Redesigning a nanobody against a Cthe-2314-like HEPN domain

The site on this target, a Cthe-2314-like HEPN domain-containing protein from Flavobacteriales, posed a problem of mixed chemistry. Its helices displayed aromatic and aliphatic side chains among amides and charges, so a binder had to cover oily surface without stranding polar groups away from water. All structures and binding changes described here were computed, and none was measured.

Target sequence: MINFETTKIRLYENLIRDIINIIVNRIDFEKLENENKLFLTKIKERLCFDNDNAWKFLVSSLDTVGDSQFAIVTFQNHKIEKVVKFNTGENYLRLYGVLSAVYIQQQAILKLSDLFKVRQIDELKSNFDNLQITHLRHFISAHPINFNKNGKKVSFRIDRNSLNDNGLLSIRDEYNKIQTYNIYETLDIYILEAEKCLKNITHKLIHNCYKTSVEKFDELMSKLEKI

Starting nanobody: QVQLQESGGGLVQAGGSLRLSCAASGNILSDSLAGWYRQAPGKEREFVAGINSDGRTGYADSVKGRFTISRDNAKNTVYLQMNSLKPEDTAVYYCAVRPMLRPGYPNSFNYWGQGTQVTVSS

Here is the predicted structure of the unmutated complex.
């Protein structure tokens, strides 16, 4: 049984929060004004944000990483538990739910990468876009939309009999050609990529904020390495 | 919804003491910056005292040595002990809280109480 709180994604999210909270705790009390203006200016300076709105996007992106992680862990635990036999409708809900959670988490990670100015964001986006789980979401979302209007004529449908508790899913094209996906395997590959991205975001944050504070830099890097 | 409620204000003679309380709904004070501000008639709101999440405190020069901020996380309450009160301390006193960046809490804004009147007579 996977514990949500000890997943690497959750641990990276919490370390990012801890690092930012060190900065928040050091802002002078006189700068906590009624309109929040001096706080936002100071946090923008310390985190090298481009504008004052970046703080709210930081908050919402971190929350989204954690919220979507609940759905991902729940999906994984259904396989591990082997306790519940799902009907067809429940298997569709589980499929749609995990694909949406992965997509939402990808968008939050991309926003965090942008906010902290991680290098090569286009490559990061391309890495997510090339994952099999991302392609599967496109197939599921785009099936009602006729690709004939956008170029090549392609028609996909889920083989309903293949959709089951074991995570196998077959998709048929209009030529009756079958592509089979293992959802749990494609999910595991995504999780490794997401972990790598969040580790890089955390590393960038530590470097940007503490590169000249050797003791604190070493302390935070040690915490990061233990994840 | 977080709400802050101040209490303990009133009328007191110069040299006297008052203790202000700020009770928070929801458990937000244990991991927050909290502070007291005051506004006298015709003047801008000014900082009085603050306490951060690890217990460090800061005070305006005009109140150092006379005022003490404290926090009771079990009661979800922040206090301002005001001693040796002067007529210049007459103001509406406001409690403010800024939560740390935590999952599940609104993190974007200071929360403010509605204020409590302190009047110090000569």
């Amino acid at each position: 049984m996977i514990n949500f709180e000890t997943t690497k994604i959750r641990l990276y999210e919490n370390l990012i929060r801890d690092i930012i909270n060190i900065i928040v705790n050091r802002i002078d009390f006189e700068k906590l004004e009624n309109e929040n203006k001096l706080f936002l200016t100071k946090i923008k300076e310390r985190l090298c944000f481009d504008n004052d709105n970046a703080w709210k996007f930081l908050v919402s992106s971190l929350d989204t990483v954690g919220d979507s992680q609940f759905a991902i862990v729940t999906f994984q635990n259904h396989k591990i538990e082997k306790v519940v036999k799902f009907n067809t409708g429940e298997n569709y809900l589980r499929l749609y739910g995990v694909l949406s959670a992965v997509y939402i988490q990808q968008q939050a990670i991309l926003k965090l990468s942008d906010l902290f100015k991680v290098r090569q964001i286009d490559e990061l986006k391309s890495n997510f876009d090339n994952l099999q789980i991302t392609h599967l979401r496109h197939f599921i979302s785009a099936h009602p939309i006729n690709f004939n209007k956008n170029g090549k004529k392609v028609s996909f449908r889920i083989d309903r009999n293949s959709l089951n508790d074991n995570g196998l899913l077959s998709i048929r094209d209009e030529y009756n050609k079958i592509q089979t996906y293992n959802i749990y395997e494609t999910l595991d590959i995504y999780i490794l990529e997401a972990e790598k991205c969040l580790k890089n975001i955390t590393h960038k944050l530590i470097h940007n904020c503490y590169k000249t504070s050797v003791e604190k830099f070493d302390e935070l890097m040690s915490k990061l390495e233990k994840i | 919804q977080v709400q802050l409620q101040e209490s303990g204000g009133g009328l007191v003679q110069a040299g006297g003491s008052l203790r202000l309380s700020c009770a928070a709904s929801g458990n937000i004070l244990s991991d927050s910056l909290a502070g007291w501000y005051r506004q006298a008639p015709g003047k801008e709101r000014e900082f009085v005292a603050g306490i951060n999440s690890d217990g460090r405190t800061g005070y305006a020069d005009s109140v150092k040595g006379r005022f003490t901020i404290s926090r009771d996380n079990a009661k979800n309450t922040v206090y301002l002990q005001m001693n040796s009160l002067k007529p210049e301390d007459t103001a509406v006193y406001y409690c403010a809280v800024r939560p740390m960046l935590r999952p599940g809490y609104p993190n974007s804004f200071n929360y403010w109480g509605q204020g409590t009147q302190v009047t110090v007579s000569s």

Numbering runs sequentially along each chain, without an antibody numbering scheme. Every mutation was made in the nanobody, and each mutant was compared with the parent sequence, meaning the best design up to that point.

1. Arg102 to Trp and Phe109 to His changed two CDR3 residues that only grazed the target's Arg17 and Asn36, respectively. Predicted affinity fell sharply. The model could not place the mutant reliably, so no new contacts could be read and neither mutation could be singled out.

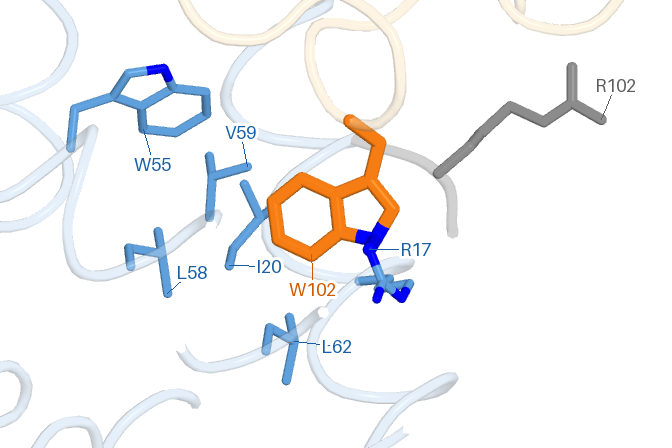
Arg102 to Trp near the target's Arg17, Ile20 and Trp55, with the old side chain gray, the new one orange and target residues blue. In every panel, a dashed line is a polar contact in that particular model; some don't hold up in repeat predictions, and the text doesn't count them.

2. Asn52 to Pro replaced a CDR2 residue resting against the target's Phe29. The modelled complex seemed far more loosely bound and had no dependable geometry. Proline restricts the backbone and cannot donate a hydrogen bond, either of which may have unsettled the loop.

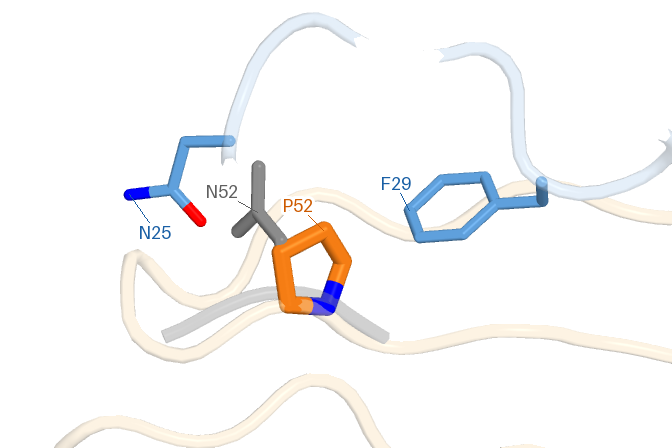
Asn52 to Pro, laid onto the parent's pose, beside the target's Asn25 and Phe29.

3. Gly58 to Met added a side chain where CDR2 just brushed the target's Phe29. According to the model, binding decreased greatly. No reliable pose emerged, perhaps because there was little room for a long side chain.

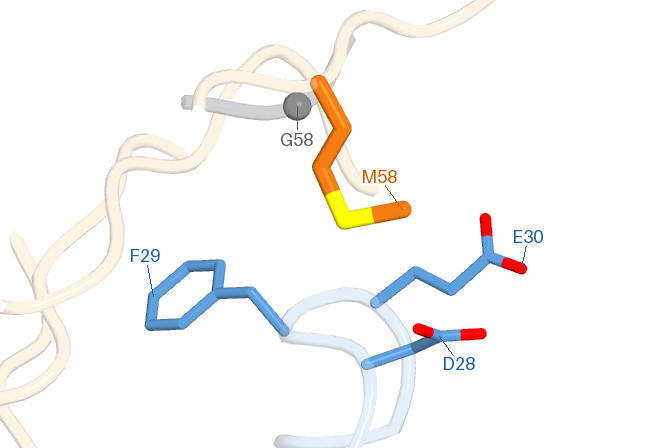
Gly58 to Met near the target's Asp28, Phe29 and Glu30.

4. Gly50 to Tyr altered another CDR2 glycine at the edge of the target's Phe29. This form was predicted to grip much less tightly, and its placement was uncertain. Aromatic rings often pair well, but this one probably occupied space needed for close approach.

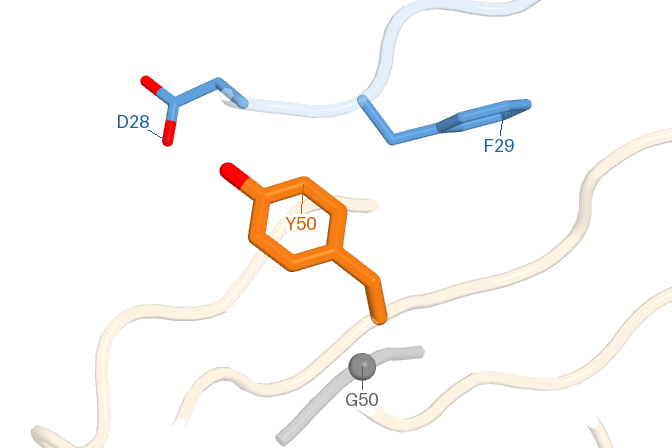
Gly50 to Tyr beside the target's Asp28 and Phe29.

5. Gly50 to Arg, at the same spot by the target's Phe29, came with Gly104 to Glu, at a CDR3 position without steady target contact. Predicted affinity fell, and again no trustworthy pose appeared. Crowding at position 50 would fit the tyrosine result, although Glu104 could also have contributed.

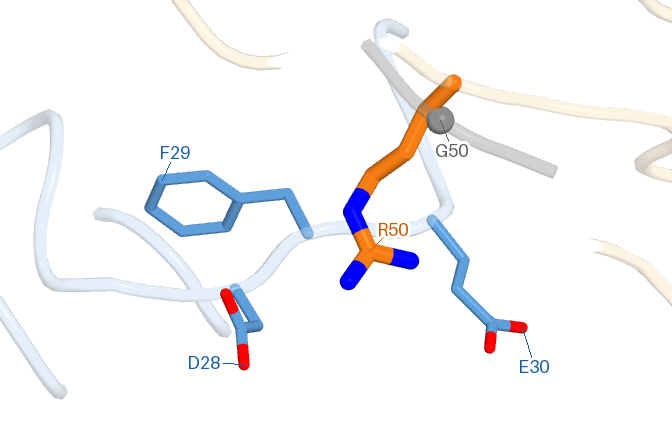
Gly50 to Arg near the target's Asp28, Phe29 and Glu30.

6. Met100 to Leu changed a CDR3 residue lying across the target's Asn21, Val24 and Asn25. The model suggested better binding, and this mutant became the parent sequence. Leu100 kept the contacts with Asn21 and Val24, while the binder's Asn52 gained a hydrogen bond to the backbone of the target's Asn25. The shorter, less flexible leucine may have let CDR2 settle closer.

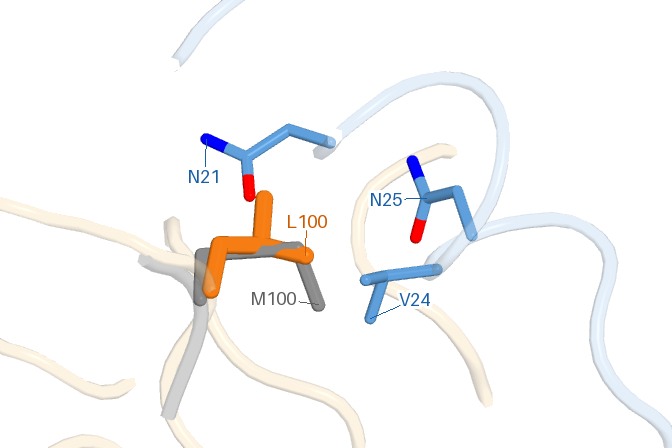
Met100 to Leu against the target's Asn21, Val24 and Asn25.

7. Leu33 to Ile in CDR1 was paired with Ser108 to Gly in CDR3. Leu33 lay against the target's Asn25 and Phe29, and Ser108 made a backbone hydrogen bond to its Asn36. The result was a gain in predicted affinity, and both mutations were carried forward. Ile33 met the target's Val24, Phe29 and Leu32, a more uniformly hydrophobic setting that plausibly suited it. Gly108 preserved the backbone bond, though the binder's Asn107 lost its own to the target's Trp55. The two contributions could not be separated.

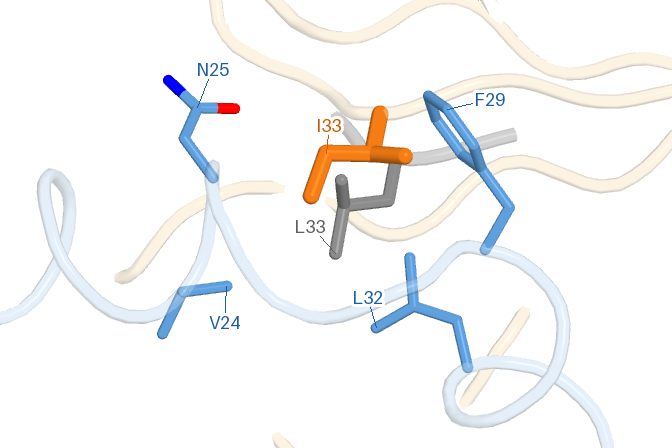
Leu33 to Ile among the target's Val24, Asn25, Phe29 and Leu32.

8. Leu101 to Gln changed a CDR3 residue nestled among the target's Arg17, Ile20, Val59 and Leu62, with a backbone hydrogen bond to its Asn21. The complex seemed much more loosely bound in the model, which found no convincing pose. Glutamine is close to leucine in size, so the likely cost was putting a polar amide into a largely oily pocket.

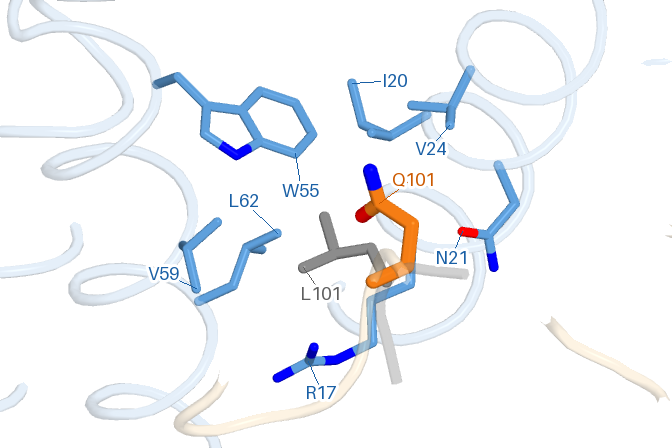
Leu101 to Gln among the target's Arg17, Ile20, Val59 and Leu62.

9. Ser53 to Val in CDR2 accompanied Arg98 to Phe in CDR3. Ser53 hydrogen-bonded to the target's Asn25 through both backbone and side chain, while Arg98 touched the target's Leu32 and Phe39 and hydrogen-bonded to its Asn36. The model indicated increased binding, and the pair entered the parent sequence. The pose shifted, with Phe98 meeting the target's Val24, Phe39, Leu40, Ile43 and Trp55. The binder's Ile33 traded the target's Phe29 and Leu32 for Ile27 and Phe39. Val53 kept the backbone bond and leaned on Asn25. Burying a ring in that hydrophobic cluster was an attractive explanation, but neither mutation was tested alone.

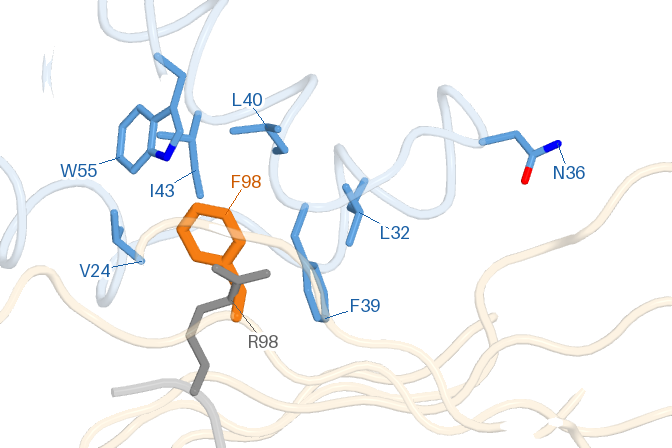
Arg98 to Phe with the target's Val24, Phe39, Leu40, Ile43 and Trp55.

10. Asp54 to Glu and Arg56 to Lys preserved both charges in CDR2. Asp54 hydrogen-bonded to the target's Asn25, and Arg56 to the backbone of its Asn25 and Ile27. This form was predicted to grip about as tightly, and the parent sequence was retained. The bonds disappeared, leaving Glu54 faintly touching Asn25 and Lys56 skimming the target's Phe29. Such bonds may have been worth little more than the bonds to water that could replace them.

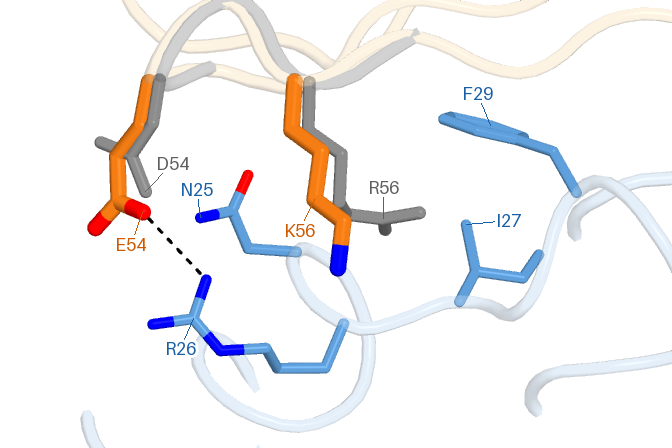
Arg56 to Lys and Asp54 to Glu near the target's Asn25, Ile27 and Phe29.

11. Ile51 to Leu changed a CDR2 residue in marginal contact with the target's Phe29, while Phe98 to Trp enlarged the ring in the cluster around the target's Val24, Phe39 and Trp55. Computed affinity fell. Leu51 remained marginal, but Trp98 held only Phe39, and the binder's framework Tyr37 lost contact with the target's Lys37 and Phe39. The indole may have been too large to seat, though an effect of Leu51 was not excluded.

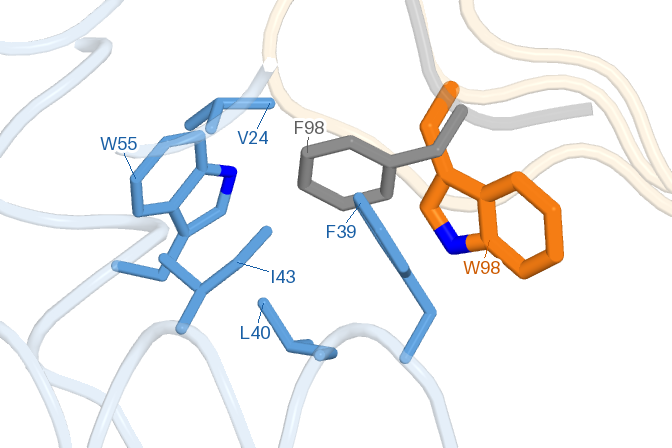
Phe98 to Trp with the target's Val24, Phe39, Leu40, Ile43 and Trp55.

12. Asn110 to Phe replaced a CDR3 residue that scarcely reached the target's Phe39 and Leu40. The mutant was expected to bind better and became the parent sequence. Phe110 rested against Phe39, probably extending the hydrophobic cover beside the binder's Phe98. Elsewhere, the binder's Arg102 formed a salt bridge with the target's Asp18, and its Ile33 and Leu101 regained the target's Phe29 and Val59, respectively, while some Tyr37 contacts were lost.

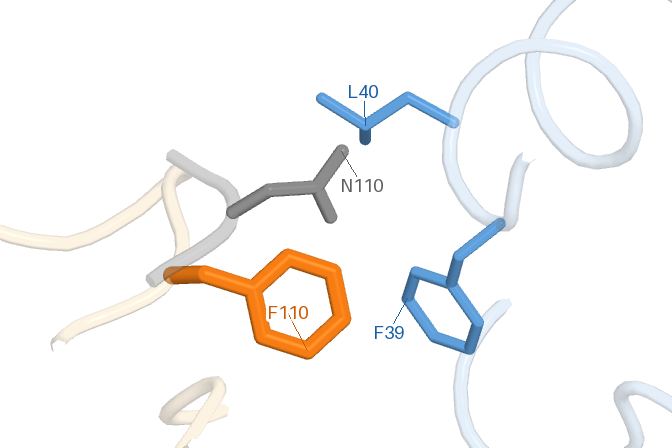
Asn110 to Phe beside the target's Phe39 and Leu40.

13. Gly58 to Glu introduced an acid where the binder lightly touched the target's Phe29 and Glu30. A large loss of affinity was predicted. Glu58 hydrogen-bonded to the Phe29 backbone but sat near the target's like-charged Asp28, and the salt bridge between the binder's Lys64 and the target's Glu30 vanished. Since neutral methionine had also fared badly, limited room was the likelier common cause, with repulsion perhaps adding to it.

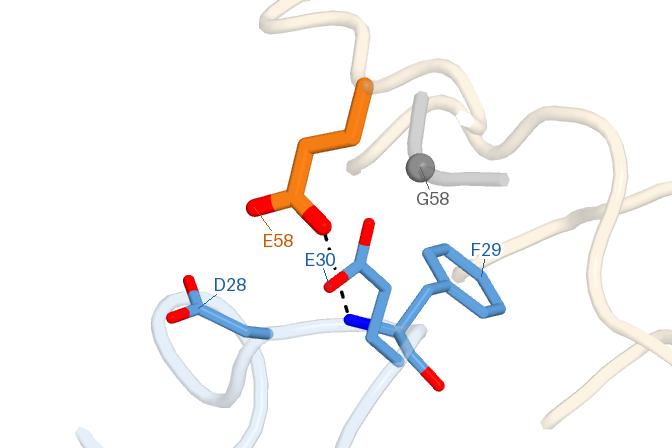
Gly58 to Glu near the target's Asp28, Phe29 and Glu30.

14. Val53 to His changed the residue that leaned on the target's Asn25 and bonded to it through the backbone. The modelled complex seemed far more loosely bound. His53 kept the bond but lost the side-chain contact. The ring may have fitted poorly where compact serine and valine had been accepted, though the contacts hardly explained so large a drop.

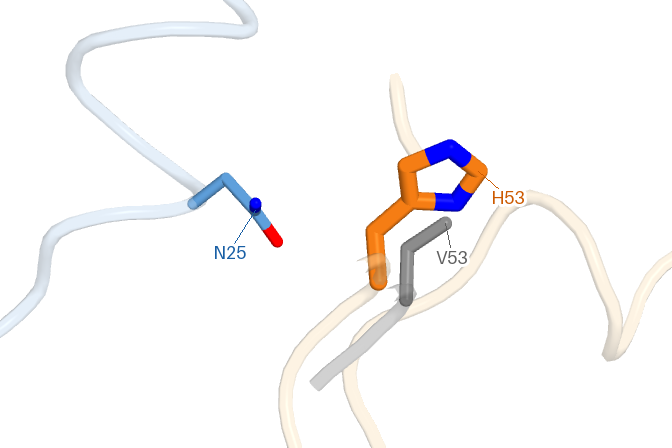
Val53 to His beside the target's Asn25.

15. Asn52 to Leu was combined with Leu100 to Phe. Asn52 touched the target's Asn25 and Phe29 and hydrogen-bonded to the Asn25 backbone, while Leu100 lay against the target's Asn21 and Val24. Binding decreased greatly in the model. Leu52 kept its neighbors but, like proline, could not supply that bond. Phe100 additionally reached Asn25, and the binder's Leu101 lost the target's Val59. Either the missing bond or the added bulk could have been responsible.

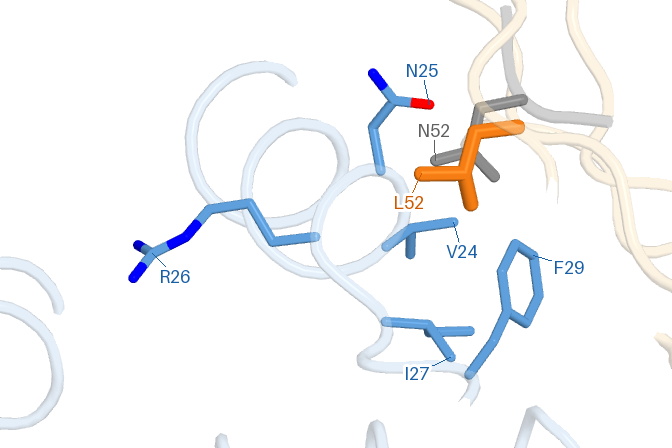
Asn52 to Leu near the target's Val24, Asn25 and Phe29.

16. Ile33 to Leu and Phe98 to Arg restored two starting residues. Ile33 touched the target's Val24, Phe29 and Phe39, and Phe98 its Val24, Phe39, Leu40 and Trp55. This form was predicted to grip far less tightly. Leu33 moved to the target's Asn25 and Leu32, while Arg98 touched Leu32 and Phe39 and hydrogen-bonded to Asn34 and the Leu32 backbone. The salt bridge to the target's Glu30 and a backbone bond to its Trp55 also disappeared. The new polar contacts apparently could not repay these losses and the uncovering of the hydrophobic cluster.

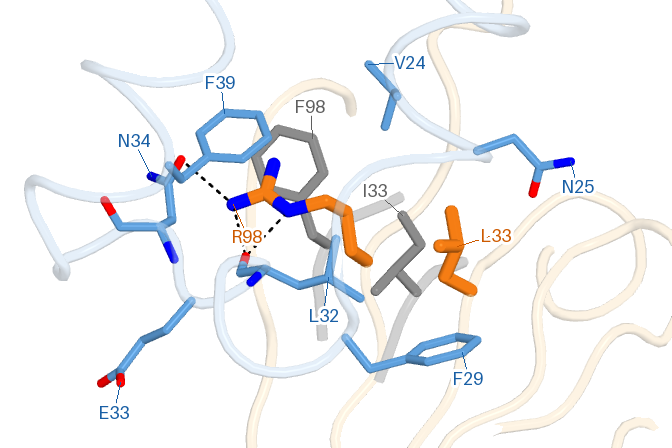
Phe98 to Arg and Ile33 to Leu near the target's Val24, Phe29, Leu32 and Phe39.

17. Gly50 to Leu, at the fringe of the target's Phe29, came with Leu100 to Glu, over its Asn21 and Val24. Predicted affinity fell steeply. Leu50 made fuller contact with Phe29, but Glu100 lost Val24, and the binder's Ile33 and Phe98 lost the target's Phe39 and Leu40, respectively. Bulk at position 50, a charge beside hydrophobic surface, or both may have disturbed the fit.

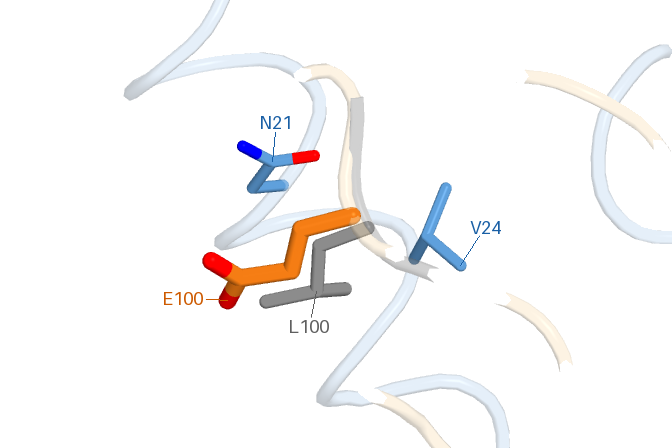
Leu100 to Glu beside the target's Asn21 and Val24.

The best design overall was mutant 12, which carried Ile33, Val53, Phe98, Leu100, Gly108 and Phe110. It had a confidently modelled interface and far better predicted binding than the starting nanobody.

Final sequence: QVQLQESGGGLVQAGGSLRLSCAASGNILSDSIAGWYRQAPGKEREFVAGINVDGRTGYADSVKGRFTISRDNAKNTVYLQMNSLKPEDTAVYYCAVFPLLRPGYPNGFFYWGQGTQVTVSS

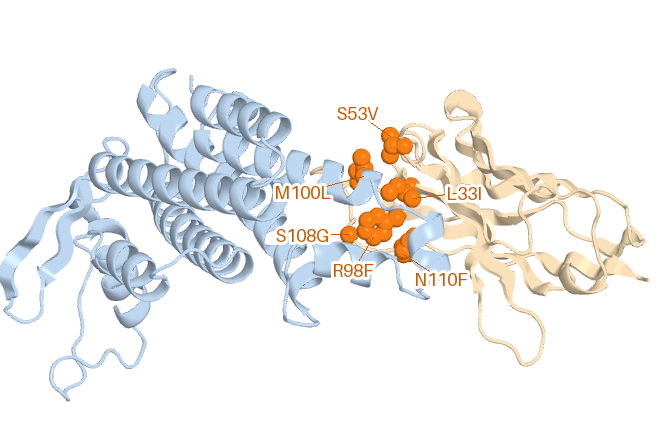
The final complex, with the target pale blue, the binder pale orange and side chains that differ from the start as orange spheres.

For this target, the predictions favored well-fitted hydrophobic side chains at the center of the interface. Binder Phe98 and Ile33 covered the region around the target's Val24 and Phe39, although their gains came only in paired mutations. Phe110 and Leu100 each helped individually, and Leu101 filled the pocket by the target's Ile20, Trp55 and Val59.

Around that center, the favored binder kept Asn52 and a compact residue at position 53 beside the target's Asn25, with Arg102 and Lys64 facing the target's Asp18 and Glu30. Positions 54 and 56 tolerated a pair of charge-preserving swaps. The predictions argued against replacing Gly50 or Gly58 with large side chains, and against proline at 52, histidine at 53 or a polar amide at 101. Less certainly, because other mutations accompanied them, they also disfavored larger rings or charges at positions 98 and 100.